The target is the bacterial small ribosomal subunit protein bS20.

Target sequence: MPLTSSAKKALSVSVRRKKENDLARAQVKNAVKSTRIGIKNTDSKISENLSVAYKELDEAAKKNVIHKNKASRLKSRLAKAALRAGLSPFSTTPAAKKPTTKKSAKAKSE

Starting binder: MRLSRREARRLADELLDEVLDELESKLRRAARKGASRSERERVVNSFANSIIIIVRIIRRNAHG

Predicted structure:
Amino acid sequence: MPLTSSAKKALSVSVRRKKENDLARAQVKNAVKSTRIGIKNTDSKISENLSVAYKELDEAAKKNVIHKNKASRLKSRLAKAALRAGLSPFSTTPAAKKPTTKKSAKAKSE
Amino acid sequence: MRLSRREARRLADELLDEVLDELESKLRRAARKGASRSERERVVNSFANSIIIIVRIIRRNAHG
């Protein structure tokens, strides 16, 4: 009786799953690269991302996309980098009012 | 094309570690060059955005 048939089937399933995962990994890496290049080129919305990134890491841990210990470590590393750059570690919501009313003051006149 | 949850987690770990490593390296270089606070802030915000992108793309492709 075909015990070898069962073993052959199990091996075939394992190989197919690995191949599908490798292809999906490559597609995700390409999408990440393309999106990062696009943002870098437009580079106009560089504020507020810190708070959103913390939120996305927490959501990923909640959905088991990353381990919660990993999410905590990544948030800590990001917060440390922000402090070294002089950014506030506060989570910020969008300001209720626009601060643009103060932009026209000329600070220097000779 | 979909990733298993285990492969999505492995991929996210790899890509996010790479992003944080690169962020830390770029900030060290900026500090050695005497980069302004605005330049350092720009670097951090750019990499925070990269984290957002990676997580969102992987979540969209992870389904099991």

Every structure and outcome here comes from computed predictions of the interface, with no affinity measured.

## Variant 1: Glu41 and Ile54

With aspartate in place of binder Glu41 and lysine in place of Ile54, predicted binding should hold about steady. Asp41 still touches target Leu87, while Lys54 keeps target Val32 and adds a hydrogen bond to its backbone. Only improvements are carried forward, so the starting design remains the parent.

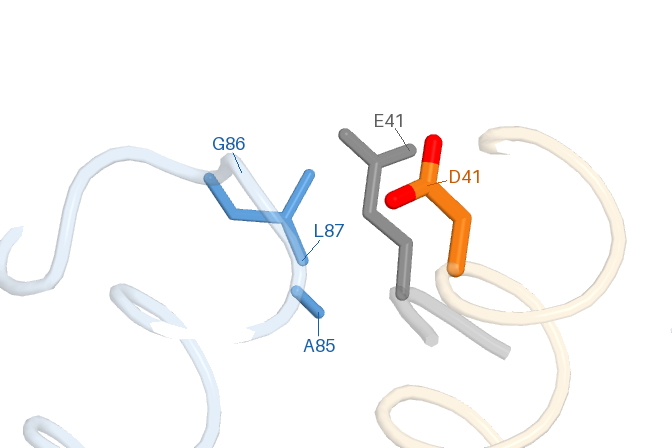
Aspartate (orange) in place of Glu41 (gray), beside target Ala85, Gly86 and Leu87 (blue). Dashes in these pictures mark polar contacts in a single prediction; the description keeps to bonds found in a majority of the models.

## Variant 2: Leu15 and Leu20

Once aspartate replaces Leu15 and phenylalanine replaces Leu20, the binder is predicted to grip about as tightly as the parent. Asp15 adds a salt bridge to the existing contact with target Lys29. Phe20 covers target Leu74, Arg77 and Leu78, just as leucine does.

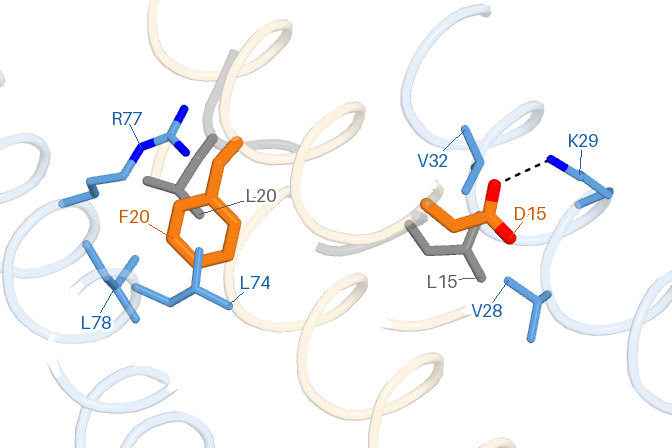
Phenylalanine in place of Leu20 and aspartate in place of Leu15, with target Lys29, Leu74 and Arg77.

## Variant 3: Arg28 and Phe47

If we put glutamate in place of Arg28 and tyrosine in place of Phe47, predicted binding is comparable. Glu28 pairs with target Arg84, which the arginine only grazes, while Tyr47 finds no lasting partner. The new salt bridge may be too peripheral to matter.

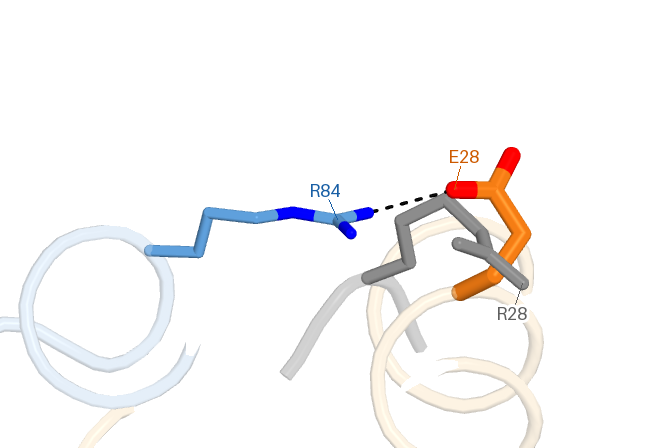
Glutamate in place of Arg28, beside target Arg84.

## Variant 4: Arg9 and Leu16

With methionine in place of Arg9 and tyrosine in place of Leu16, modelled binding should weaken. Met9 spreads from target Val65 and His67 to Asn64 and Ile66, and Tyr16 keeps target Leu74 while adding Ile66. These gains don't explain the decline, though binder Ile52 does lose target Glu56.

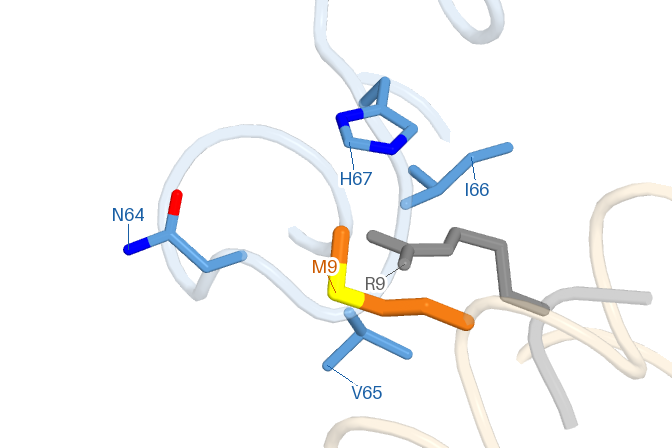
Methionine in place of Arg9, along target Asn64 to His67.

## Variant 5: Leu3 and Val19

Once tyrosine replaces Leu3 and aspartate replaces Val19, the expected grip roughly matches the parent's. Tyr3 inherits leucine's contact with target Ala24. Val19 only brushes target Arg36 and Asp19 has no stable partner, so little seems at stake.

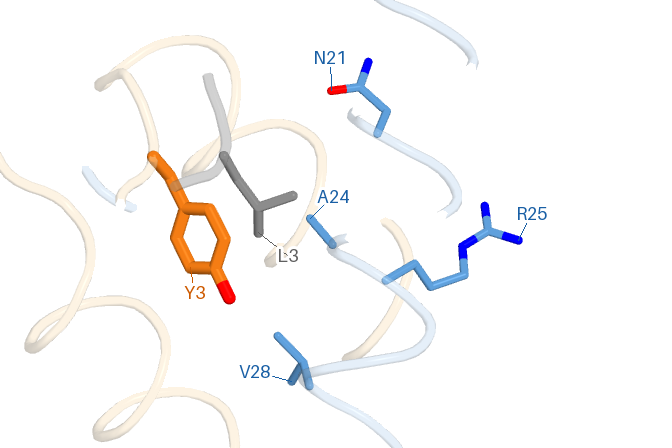
Tyrosine in place of Leu3, near target Ala24 and Val28.

## Variant 6: Leu15 and Ile51

If glutamate stands in place of Leu15 and tyrosine in place of Ile51, binding is predicted to be poorer. Glu15 gains salt bridges to target Arg25 and Lys29, while Tyr51 keeps target Leu57 but trades Leu78 for Leu74. Since variant 2 tolerates an acid at binder position 15, I suspect the bulky tyrosine fits badly among these leucines.

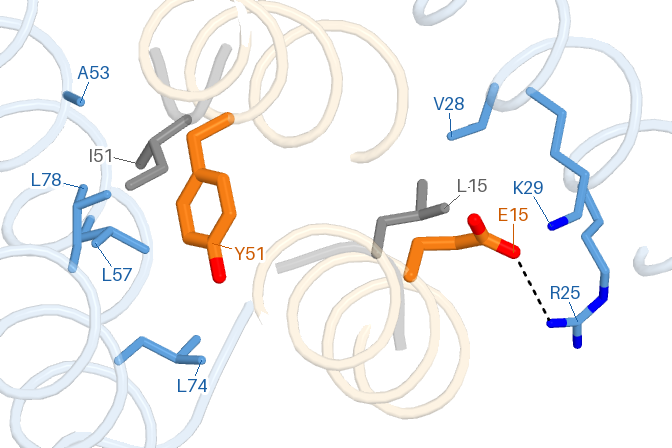
Tyrosine in place of Ile51 and glutamate in place of Leu15, with target Arg25, Lys29, Leu57 and Leu78.

## Variant 7: Met1 and Leu20

With isoleucine in place of Met1 and aspartate in place of Leu20, computed binding should barely move. Ile1 keeps methionine's partners. Asp20 gives up target Leu78 and pairs with target Arg77, but binder Asp17 and Asp21 lose that arginine, so the acids may simply be competing.

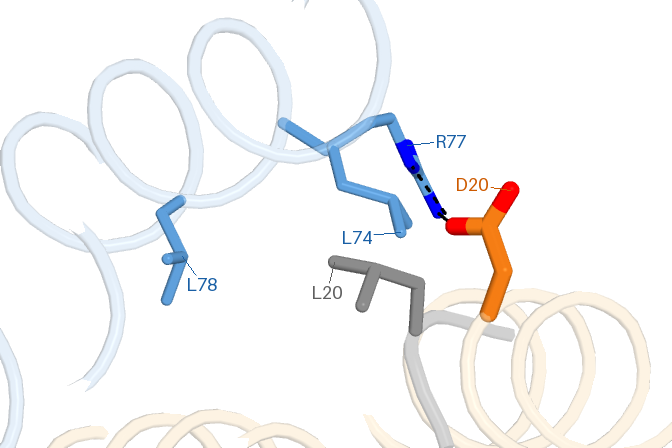
Aspartate in place of Leu20, beside target Leu74, Arg77 and Leu78.

## Variant 8: Ser46 and Arg59

Once we have tyrosine in place of Ser46 and methionine in place of Arg59, the binder is predicted to grip more tightly than the parent. Serine has no regular partner, whereas Tyr46 lies against target Arg36 and Ile39. Met59 removes a positive charge beside target Lys63 and rests against that lysine and target Glu59, Ala60 and Val65. Added packing and relieved repulsion could both contribute. This becomes the parent.

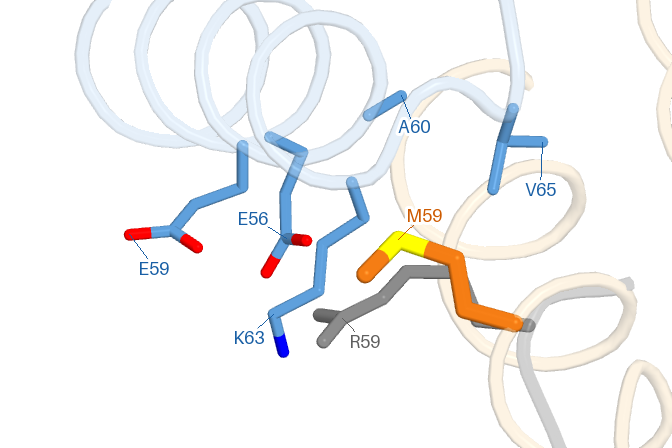
Methionine in place of Arg59, among target Glu59, Ala60, Lys63 and Val65.

## Variant 9: Glu7 and Glu14

If alanine goes in place of Glu7 and phenylalanine in place of Glu14, we expect poorer binding. Glu7 hardly reaches target Asn21, but Glu14 forms salt bridges with target Arg25 and Lys29. Phe14 merely leans on Arg25, making lost charge pairing the likelier cause.

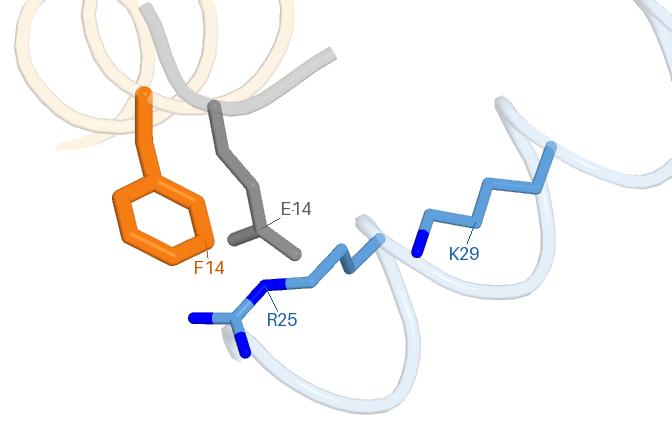
Phenylalanine in place of Glu14, beside target Arg25 and Lys29.

## Variant 10: Leu11 and Ala48

With tyrosine in place of Leu11 and histidine in place of Ala48, predicted binding should weaken sharply. Tyr11 keeps target Arg25 and Val28 but loses Lys29. Ala48 sits against target Asn49 and Leu50, and histidine reaches on to Leu78. A polar ring may crowd this largely hydrophobic spot, though either mutation could be responsible.

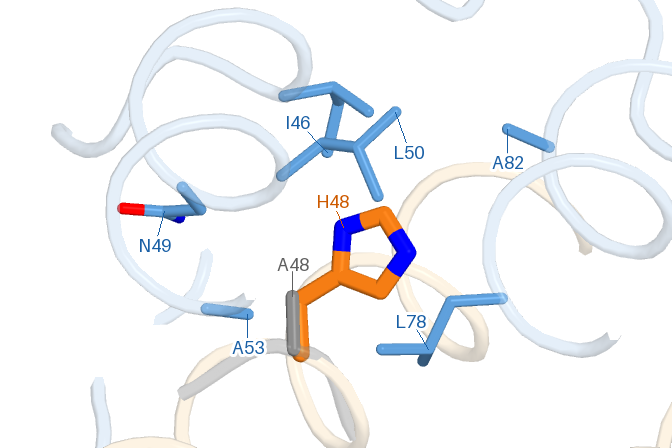
Histidine in place of Ala48, among target Asn49, Leu50 and Leu78.

## Variant 11: Arg5 and Ala48

Once asparagine replaces Arg5 and valine replaces Ala48, the modelled grip stays near the parent's. Asn5 gives up only a glancing contact with target Asn64. Val48 reaches target Leu78 as histidine does, suggesting room for a modest nonpolar side chain.

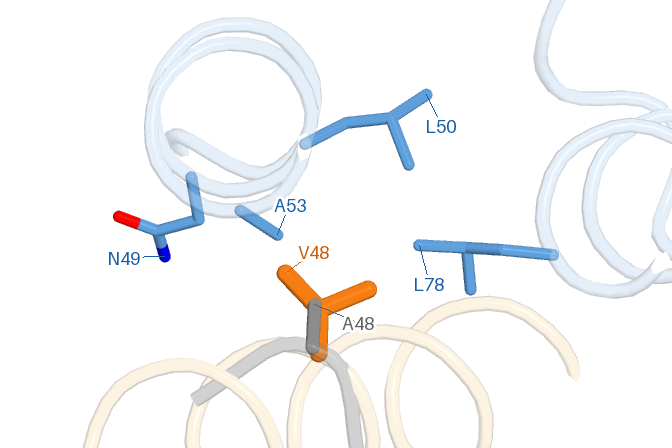
Valine in place of Ala48, among target Asn49, Leu50 and Leu78.

## Variant 12: Glu14 and Glu24

If we put tryptophan in place of Glu14 and aspartate in place of Glu24, computed binding is poorer. Asp24 preserves the salt bridge to target Arg77. Trp14 lies against target Arg25 but cannot pair with its charge or that of Lys29, again pointing to the missing acid.

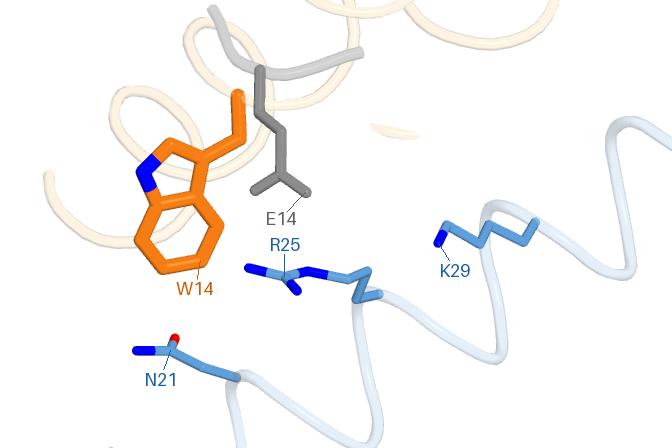
Tryptophan in place of Glu14, near target Asn21, Arg25 and Lys29.

## Variant 13: Asp17 and Ala48

With glycine in place of Asp17 and serine in place of Ala48, binding is expected to weaken. Gly17 forfeits salt bridges to target Lys70 and Arg77 and may loosen its helix, while Ser48 loses target Leu50. Binder Asp13 picks up target Lys70, apparently without making up the difference.

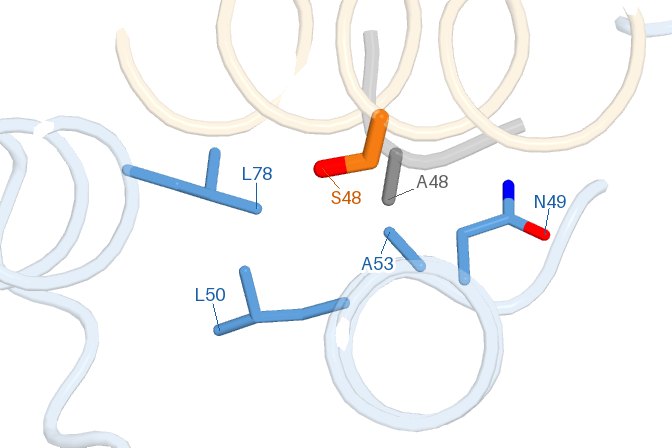
Serine in place of Ala48, near target Asn49 and Leu50.

## Variant 14: Glu7 and Asp17

Once tyrosines stand in place of Glu7 and Asp17, the predicted grip is looser than the parent's. Tyr7 gains a hydrogen bond to the backbone of target Asn21. Tyr17 exchanges the bridges to target Lys70 and Arg77 for contact with Leu74, probably a poor trade on this basic patch.

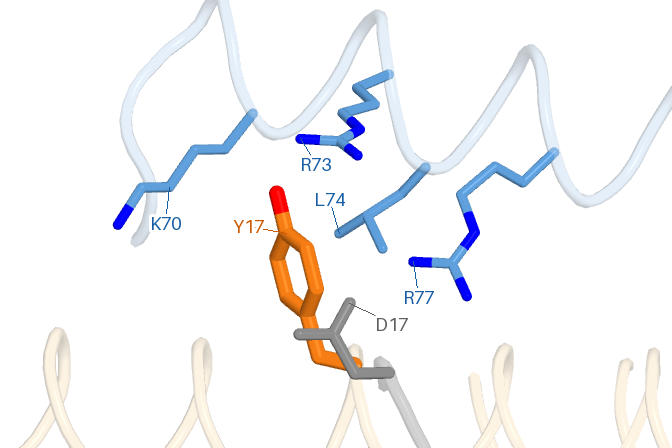
Tyrosine in place of Asp17, near target Lys70, Leu74 and Arg77.

## Variant 15: Asp13 and Glu41

If phenylalanine goes in place of Asp13 and alanine in place of Glu41, modelled binding is far poorer. Phe13 settles on target Ile66, Lys70 and Leu74, while binder Leu20 loses target Leu74 and Leu78. Ala41 surrenders most of glutamate's packing against target Ile46 and Leu87. Either disturbance could matter.

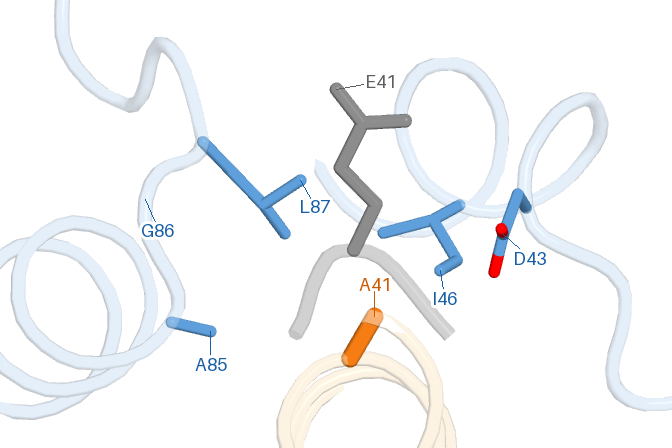
Alanine in place of Glu41, near target Ile46, Ala85 and Leu87.

## Variant 16: Met1 and Val55

With proline in place of Met1 and isoleucine in place of Val55, predicted binding should strengthen. In this parent Met1 touches only target Gln27, and Pro1 adds Leu23 and Ala24. Ile55, one carbon larger than valine, extends from target Glu56 to Leu57 and Ala60. Both plausibly improve hydrophobic packing, and both go forward in the new parent.

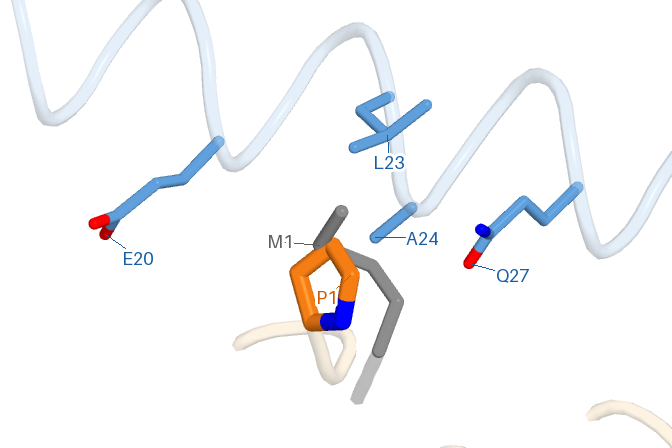
Proline in place of Met1, beside target Leu23, Ala24 and Gln27.

## Variant 17: Asp17 and Val44

Once glutamate replaces Asp17 and phenylalanine replaces Val44, the binder is expected to hold about as tightly as the parent. Glu17 keeps aspartate's salt bridges and adds target Arg73. Phe44 newly reaches target Ile46, Leu78, Ala81 and Ala85, but it and binder Glu41 lose target Leu87, perhaps cancelling the gain.

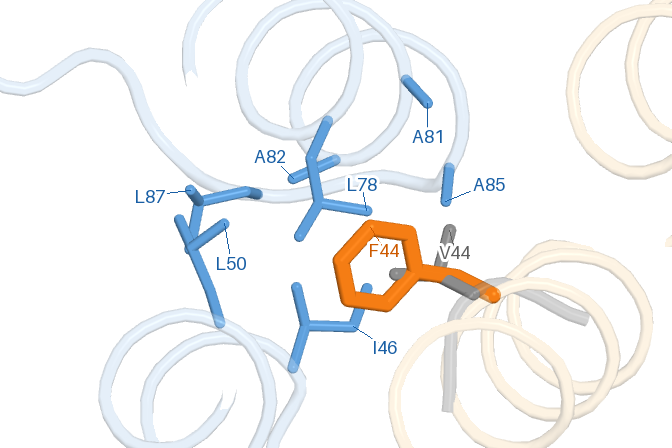
Phenylalanine in place of Val44, among target Ile46, Leu50, Leu78 and Leu87.

## Variant 18: Leu20 and Arg40

If we put methionine in place of Leu20 and glutamate in place of Arg40, predicted binding is comparable. Met20, also nonpolar, keeps leucine's partners. Glu40 still touches target Ala85 but lacks arginine's hydrogen bond to its backbone, which seems dispensable.

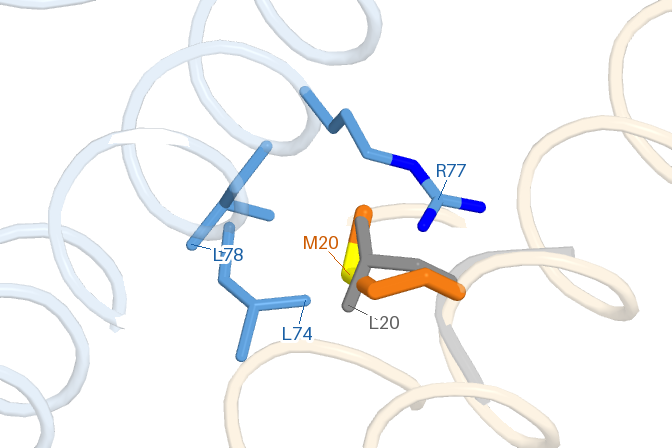
Methionine in place of Leu20, beside target Leu74, Arg77 and Leu78.

## Variant 19: Arg9 and Glu14

With threonine in place of Arg9 and tryptophan in place of Glu14, computed binding should weaken greatly. Thr9 shifts a hydrogen bond from the backbone of target Asn64 to Val65, and Trp14 again sacrifices the bridges to target Arg25 and Lys29. Binder Pro1 and Leu3 also lose target Ala24, which may deepen the loss.

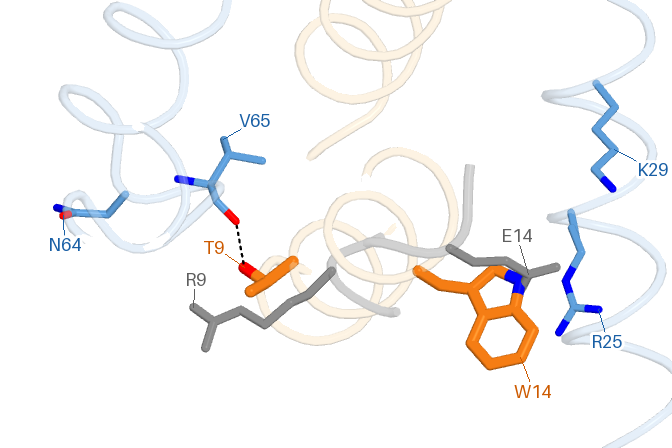
Threonine in place of Arg9 and tryptophan in place of Glu14, with target Arg25, Lys29, Asn64 and Val65.

## What the target wants

The best design is variant 16, carrying Pro1, Tyr46, Ile55 and Met59. Its interface is confidently modelled, and its predicted binding is far better than the starting design's.

Final binder: PRLSRREARRLADELLDEVLDELESKLRRAARKGASRSERERVVNYFANSIIIIIRIIMRNAHG

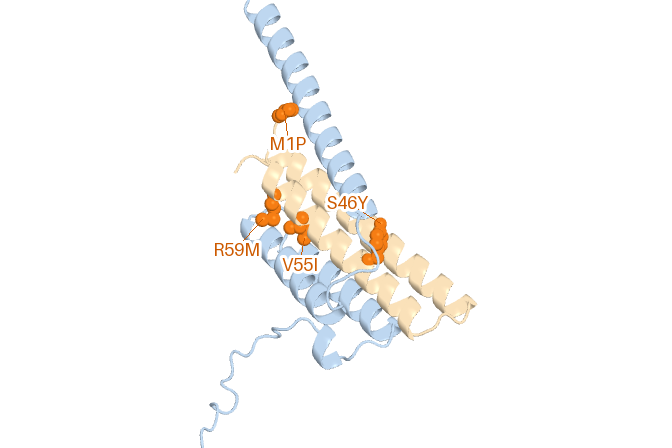
The final complex, with the target pale blue, the binder pale orange and the mutated side chains as orange spheres.

The predictions favor acids at binder positions 14 and 17, facing target Arg25 and Lys29, and Lys70 and Arg77, respectively. Every variant removing either acid fares worse, although mutations always come in pairs, so individual roles remain inferences.

They also favor well-fitted nonpolar packing along the binder's second helix: alanine or valine at 48, isoleucine at 51 and 55, tyrosine at 46, and uncharged methionine at 59, beside target Lys63. Proline appears to suit the binder's N-terminus, and its position 20 tolerates varied chemistry.

The changes to avoid are aromatics at binder positions 14 and 17 and, more tentatively, polar residues at 48, tyrosine at 51 and trimming Glu41 to alanine. Extra contacts alone do not ensure better predicted binding, particularly when they cost existing ones.